# An antibody Fv against ribosomal protein bS6

A loop tyrosine, met by several heavy-chain side chains at once, was the landmark of this site on small ribosomal subunit protein bS6 from Hydrogenovibrio crunogenus. The site also ran across strands bearing both nonpolar and charged residues.

Target sequence: MRHYEVVFLVHPDQSEQVPAMIERYRGLIEENGGAIHRLEDWGRRQLAYLINKVHKAHYILMNIECDQETLKELENLFYYNDAVLRDMFIKRNEAVTEPSVMASQKEDKRRGDK

Starting Fv: VH: QVQLQESGPGLVKPSETLSLTCTVSGFSIKKYEVHWVRQAPGKGLEWLGVIDSEGIPYYNTPFTSRLTISVDTSKNQFSLKLSSVTAADTAVYYCARDDFMALDHWGQGTLVTVSS VL: EIVLTQSPDFQSVTPKEKVTITCRASQSIEFFLHWYQQKPDQSPKLLIKHVYFLESGIPSRFSGSGSGTDFTLTINSLEAEDAATYYCQQIFQAPLTFGQGTKLEIK

Structure prediction before any mutation:
């Protein structure tokens, strides 16, 4: 089991699917002996430039503990889900449970609007 | 393994168009953007623009009238054209992959000299 | 346009010592800042993304800190191979911009 920090971007027109996506990923992680130590919904945020013709995306942060097989399956779920615009996995040395900086800066989420 | 490689002529005459190609391999361009960045000799890095696999570019403001960035997804190739070049456009030109807004892989760069 | 100002422009440093490089943004960029290392005649190399997170394969002697407008890259025990130019980059809004660079040389 290793610790990962995961950030993924959901197409803004698909924000209503996010709760179901999270429950699917939670099921996958927990069924294989893993855990989610932090889960934050950062909401829709402005992007610095267009991604797939959108200026905003719905950001989700997860700090997870899982084996490599589960990680690979999660990566595949992101890759083949057209609602997921981008994703990032960062290996961590330990579980992260403290709220992120983004959770404490609720109203300063705007990006440039040129 | 992720690779990006710039190619094009090393010498371009003033007032002509600089034309470069970036060939990529080892990743699906569907999930990544490609940026162009240049560096004049002895100077810092200057961002030129970005493009996604849908072909939608975003250019740095000073270049909007001269710069065209494009993609050919069937060839895994990105292209840059900069028109009306001057000596100030002499630089090493890089293409770089954007993974979650970080430029995690860069090409080796290609020097373009603008000289008579 | 968001201007990034690095300090110092140049520093001659002693191996094993702690080195600090700063990057100041002209407006808040929250945590949307990256650090790159560039050795002579090489392409830039991503070191730290989103202020704090080391890219895979980067030695743990490198660390980042800051938020808002003031950011710091720290090398806790300098190695000879760390002689390079370091750039910060903001990705908060287009046009994306880099700092002017900080060149480190070994004494």

Every structure and change in binding here was computed, not measured. Binder residues are marked heavy or light, and numbering is sequential along each chain rather than by an antibody scheme.

## 1. Heavy K31R and light F53Y

With heavy K31R and light F53Y, predicted engagement with the target intensified. In CDR-H1, the arginine kept the lysine's contacts with target Y79 and R86, but hydrogen-bonded to the target backbone at Y79 instead of V84. In CDR-L2, the tyrosine still lay against target E5 and I90, while adding a hydrogen bond to E5 and contact with R92. Its hydroxyl plausibly suited this polar edge, although either substitution could have supplied the gain. Both entered the working design.

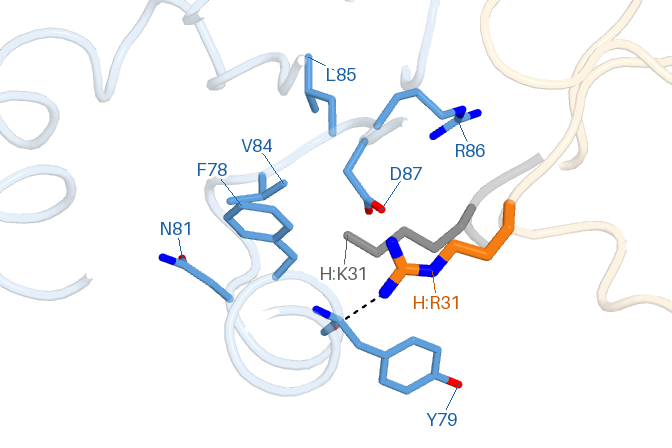
Heavy K31R near target Y79, V84 and R86, with the old side chain gray, the new one orange and target residues blue. The close-ups each come from a single predicted structure, whose polar contacts are dashed; the text counts only contacts that most of the models share.

## 2. Heavy M101Y

On this prediction, heavy M101Y made binding much weaker. The CDR-H3 methionine had rested against target Y59, whereas the tyrosine met target A48 and Y49, leaving Y59 to heavy F100. A rigid ring may have fitted this space less well than a flexible chain. The methionine stayed.

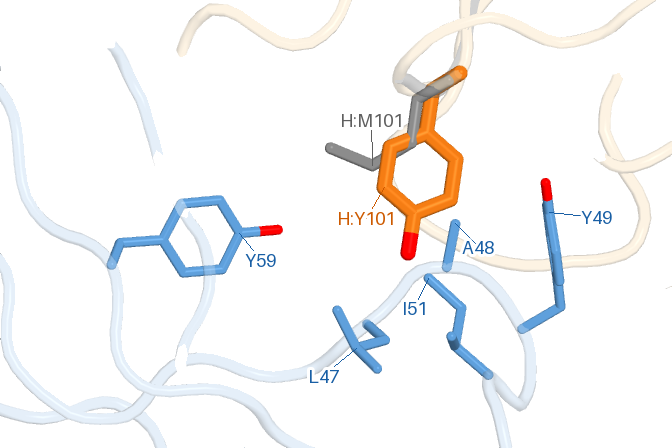
Heavy M101Y beside target A48, Y49 and Y59.

## 3. Heavy H35W

With heavy H35W, binding was expected to fall far below that of the working design. Both rings contacted target Y49, the landmark tyrosine, but heavy M101 shifted from target Y59 to Y49, and heavy F100 lost target D87. The larger indole probably crowded CDR-H3, and it was not kept.

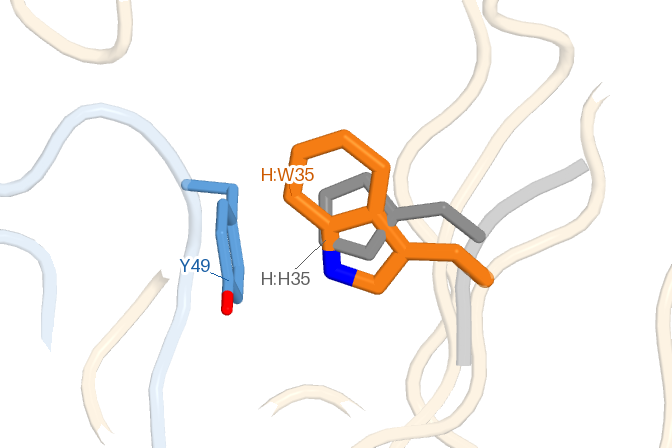
Heavy H35W beside target Y49.

## 4. Heavy E33D and light I91R

Modelled engagement faded sharply for the candidate carrying heavy E33D and light I91R. The aspartate preserved the glutamate's salt bridge to target R86 and packing against target Y49, and added a hydrogen bond to Y49. Light R91 also bonded to that tyrosine, where the isoleucine had only grazed target A48. Burying an arginine or shortening the acid may have cost more than these bonds returned. Neither was retained.

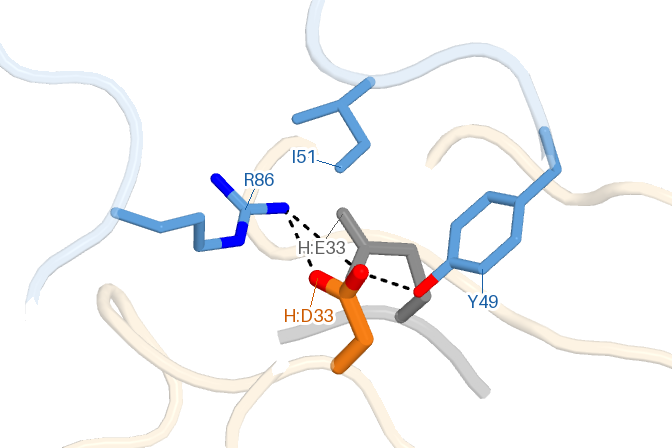
Heavy E33D with target Y49, I51 and R86.

## 5. Heavy R31Y

Heavy R31Y was predicted to make binding far weaker. The tyrosine kept the packing against target Y79 and the main-chain bond to target R86, but lost the arginine's hydrogen bond to the Y79 backbone. Heavy D52 also lost its bond to target N52. A long, positively charged donor seemed better suited here, and the arginine remained.

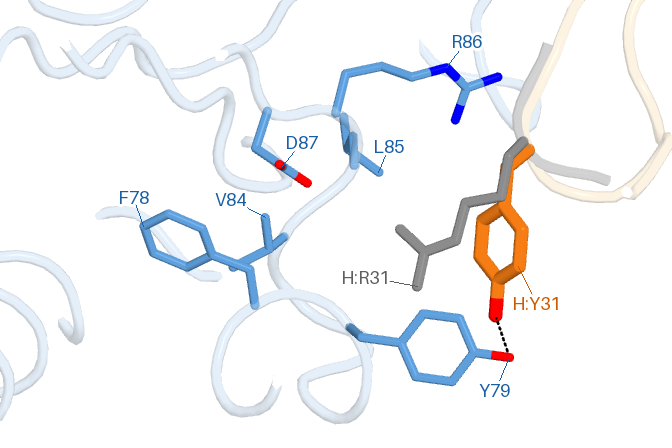
Heavy R31Y near target Y79, R86 and D87.

## 6. Heavy D52Q and light F92T

Once heavy D52Q and light F92T were introduced, binding was expected to stay about level with the working design. The glutamine gave up the aspartate's hydrogen bond to the backbone of target N52, while light position 92 only brushed the target with either side chain. That bond appeared dispensable, unless the substitutions offset each other. The working design was unchanged.

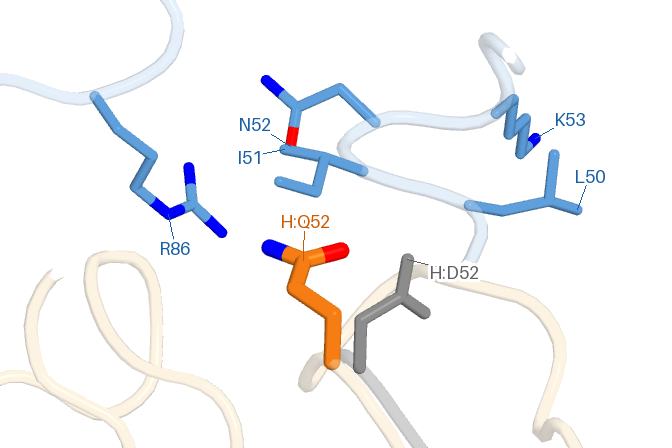
Heavy D52Q near target N52, K53 and R86.

## 7. Heavy H35Q

The heavy H35Q candidate's computed engagement faded. Unlike the histidine, the glutamine made no lasting contact with target Y49, and heavy F100 lost its packing against target R86. Together with the tryptophan result, this suggested that a compact ring fitted best. The histidine was kept.

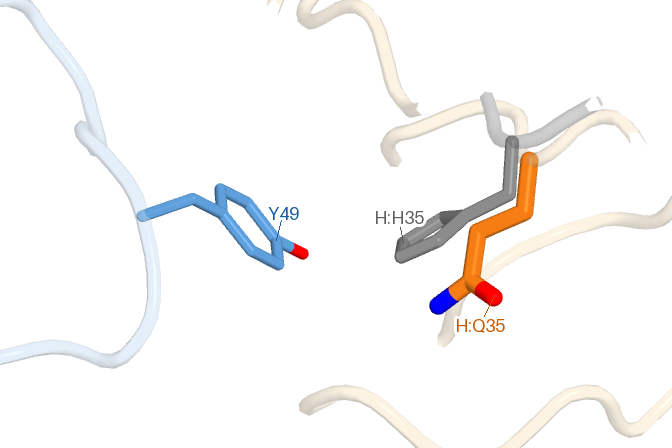
Heavy H35Q beside target Y49.

## 8. Light Q93D

In the prediction, light Q93D made binding essentially no different. Both side chains merely skimmed target A48, so the new charge in CDR-L3 presumably had little to act on. It was not carried forward.

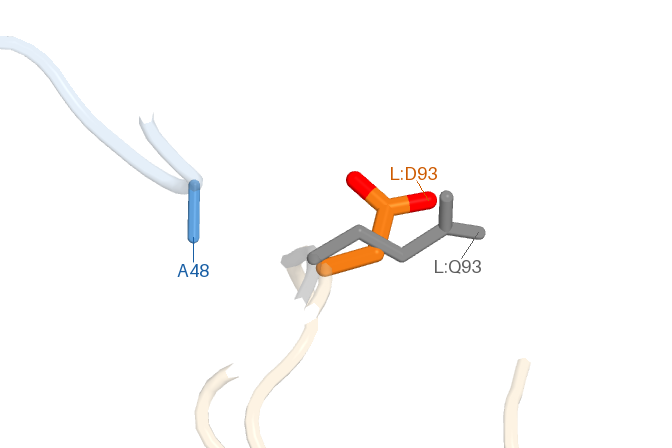
Light Q93D beside target A48.

## 9. Heavy D98R

With heavy D98R, expected binding dropped steeply relative to the working design. The arginine hydrogen-bonded to target Y49, as the aspartate had, and also packed against it. Heavy E33 and H35 gained bonds to that tyrosine, but heavy D52 and E54 lost their hold on target N52 and K53. A larger, oppositely charged residue may have unsettled the fit around this target loop. The aspartate stayed.

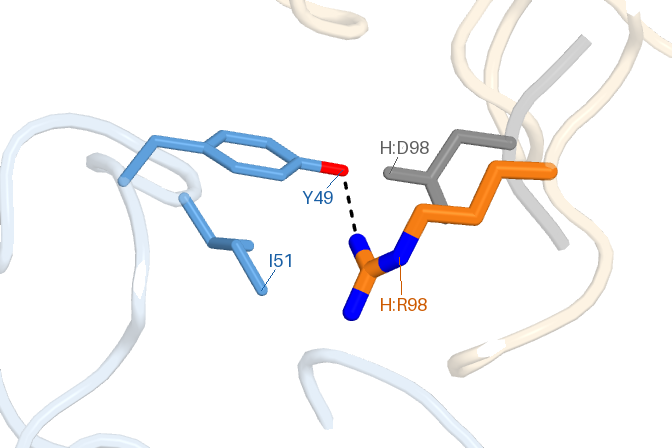
Heavy D98R with target Y49 and I51.

## 10. Heavy E33Y and light Y53V

Predicted engagement fell away markedly with heavy E33Y and light Y53V. Heavy Y33 lay against target Y49, I51 and R86 and bonded to the N52 backbone, but the salt bridge to R86 was gone. Light V53 kept target I90 while losing E5 and R92. New packing apparently could not replace the lost polar pairings, though each substitution's share was unresolved. Both were dropped.

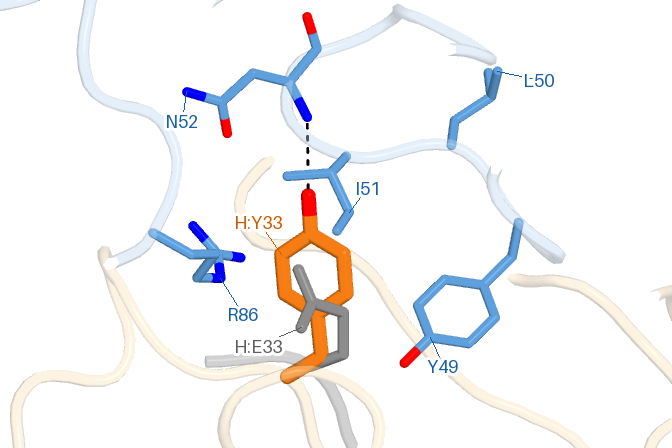
Heavy E33Y among target Y49, I51, N52 and R86.

## 11. Heavy V50E

As modelled, heavy V50E made binding much weaker. The glutamate contacted target Y49 just as the valine had, while nearby heavy D52 lost its bond to the backbone of target N52. The likely cost was removing water from a carboxylate in a tight space already close to other acids. The valine remained.

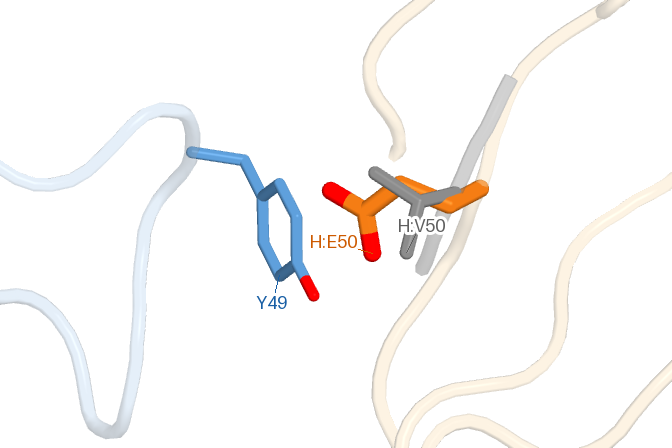
Heavy V50E beside target Y49.

## 12. Heavy R31N and heavy E33H

With heavy R31N and E33H together, binding was expected to decrease greatly. The complex could not be modelled reliably, so no new contacts could explain the result. The original residues had gripped target Y79, Y49 and R86, and removing the acid opposite R86 was one plausible cause. The candidate was set aside.

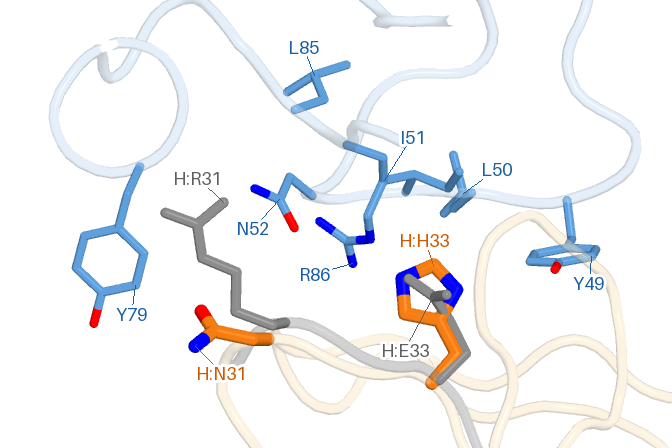
Heavy R31N and E33H laid onto the earlier design's pose, near target Y49, Y79 and R86.

## 13. Heavy V50W

The heavy V50W candidate's predicted engagement faded severely. Its placement on the target was uncertain, leaving only the inference that tryptophan was too large for the valine's space beside target Y49. The valine was again kept.

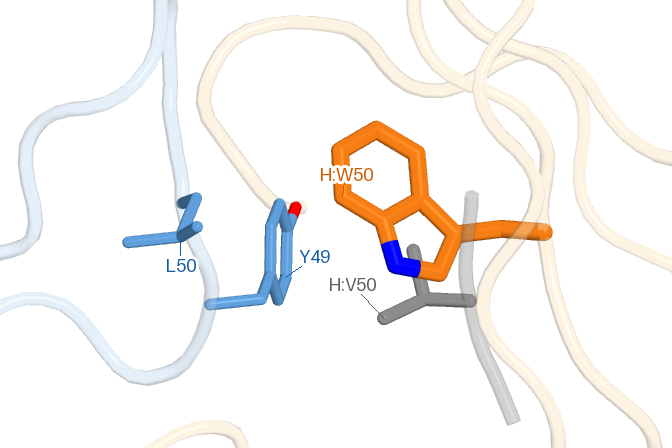
Heavy V50W with target Y49 and L50.

## 14. Light E30D

On this prediction, light E30D made binding weaker. The CDR-L1 glutamate had formed a salt bridge with target R45 and leaned on target M102, whereas the aspartate scarcely reached target R45 and Q105. With the charge unchanged, the missing methylene probably left the acid too short. The glutamate stayed.

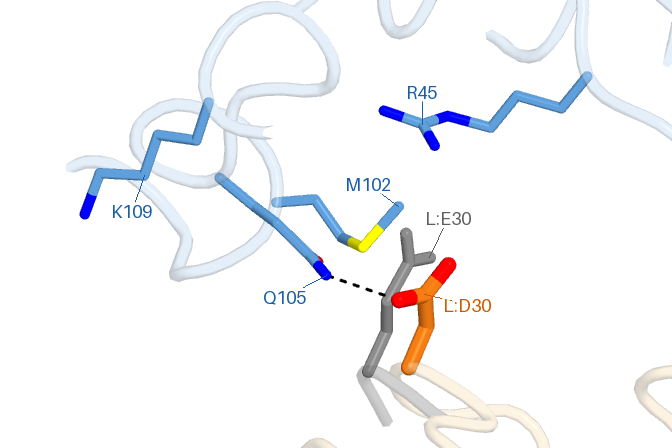
Light E30D near target R45, M102 and Q105.

## 15. Heavy Y58E

Once heavy Y58E was introduced, binding was expected to increase relative to the working design. The CDR-H2 tyrosine had made only glancing contact with target Y49. The glutamate lay along target Y49 and L50 and hydrogen-bonded to the L50 backbone, while heavy I56 regained contact with target K53. Its flexible stem seemingly provided packing while bringing an acceptor to the loop's main chain. It joined the working design.

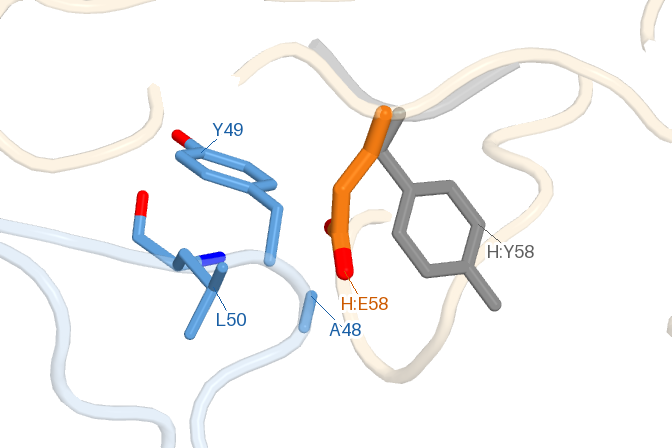
Heavy Y58E beside target A48, Y49 and L50.

## 16. Heavy H35F and heavy E58W

Computed engagement declined sharply with heavy H35F and E58W. The phenylalanine still met target Y49 but lacked the histidine's polar nitrogens. The tryptophan covered target A48, Y49 and L50 but forfeited the backbone hydrogen bond. Lost polarity or added bulk at either position could have been responsible, and neither substitution was kept.

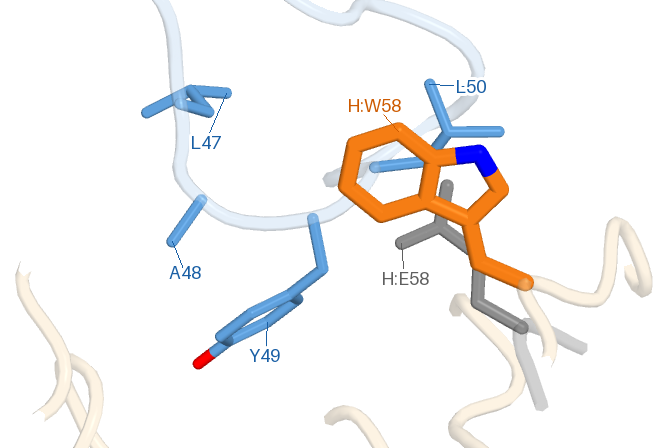
Heavy E58W beside target A48, Y49 and L50.

## 17. Heavy E58K and heavy F100I

Heavy E58K with F100I was predicted to make binding far weaker. No dependable structure emerged to show why. Lysine could not accept a hydrogen bond from the backbone of target L50, and isoleucine might not have spanned the phenylalanine's patch of target V7, L9, R86, D87 and M88. Both were discarded.

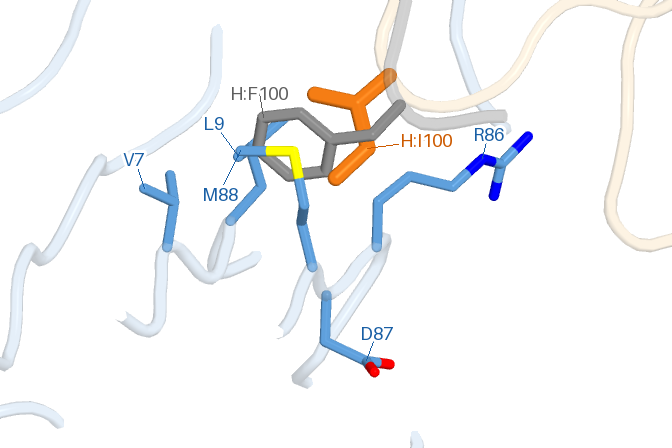
Heavy F100I among target V7, L9, R86, D87 and M88.

## The resulting design

The best design combined heavy K31R, heavy Y58E and light F53Y, and its predicted binding was far better than the starting Fv's. In its confidently modelled interface, heavy R31 formed a salt bridge with target D87 in place of the earlier bond to the target Y79 backbone.

Final Fv: VH: QVQLQESGPGLVKPSETLSLTCTVSGFSIKRYEVHWVRQAPGKGLEWLGVIDSEGIPEYNTPFTSRLTISVDTSKNQFSLKLSSVTAADTAVYYCARDDFMALDHWGQGTLVTVSS VL: EIVLTQSPDFQSVTPKEKVTITCRASQSIEFFLHWYQQKPDQSPKLLIKHVYYLESGIPSRFSGSGSGTDFTLTINSLEAEDAATYYCQQIFQAPLTFGQGTKLEIK

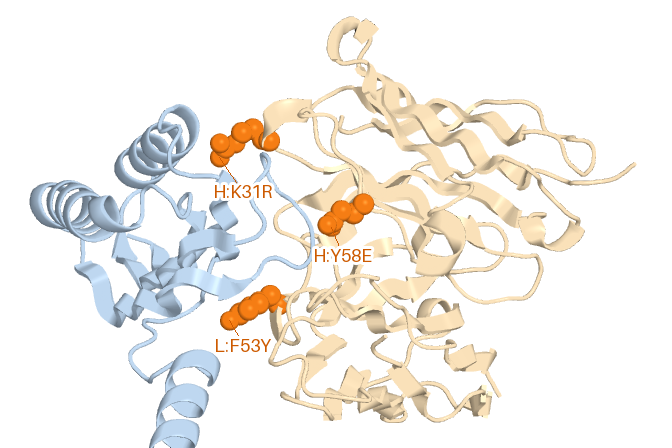
The whole final complex, with the target pale blue, the binder pale orange and side chains that differ from the start as orange spheres.

## What this target wanted

Around target Y49, the predictions favored a close fit: a compact polar ring at heavy H35, a small nonpolar residue at heavy V50 and a short acid at heavy D98. Glutamate at heavy 58 added a hold on the adjacent target backbone. On the strands, the preferred design placed aromatic heavy F100 over target V7, L9 and M88, and flexible heavy M101 against target Y59.

The favored polar partners were heavy E33 for target R86, a full-length glutamate at light 30 for target R45, a long basic residue at heavy 31 near target Y79 and D87, and light Y53 for target E5. Heavy E33, heavy F100 and light Y53 were never changed alone, so their individual importance was less certain.

The predictions argued against extra bulk or new charge in the tight pocket around target Y49, shortening the acid at light 30, and trading polar partners for large rings. Additional contacts often accompanied weaker predicted binding, so fit appeared to matter more than coverage.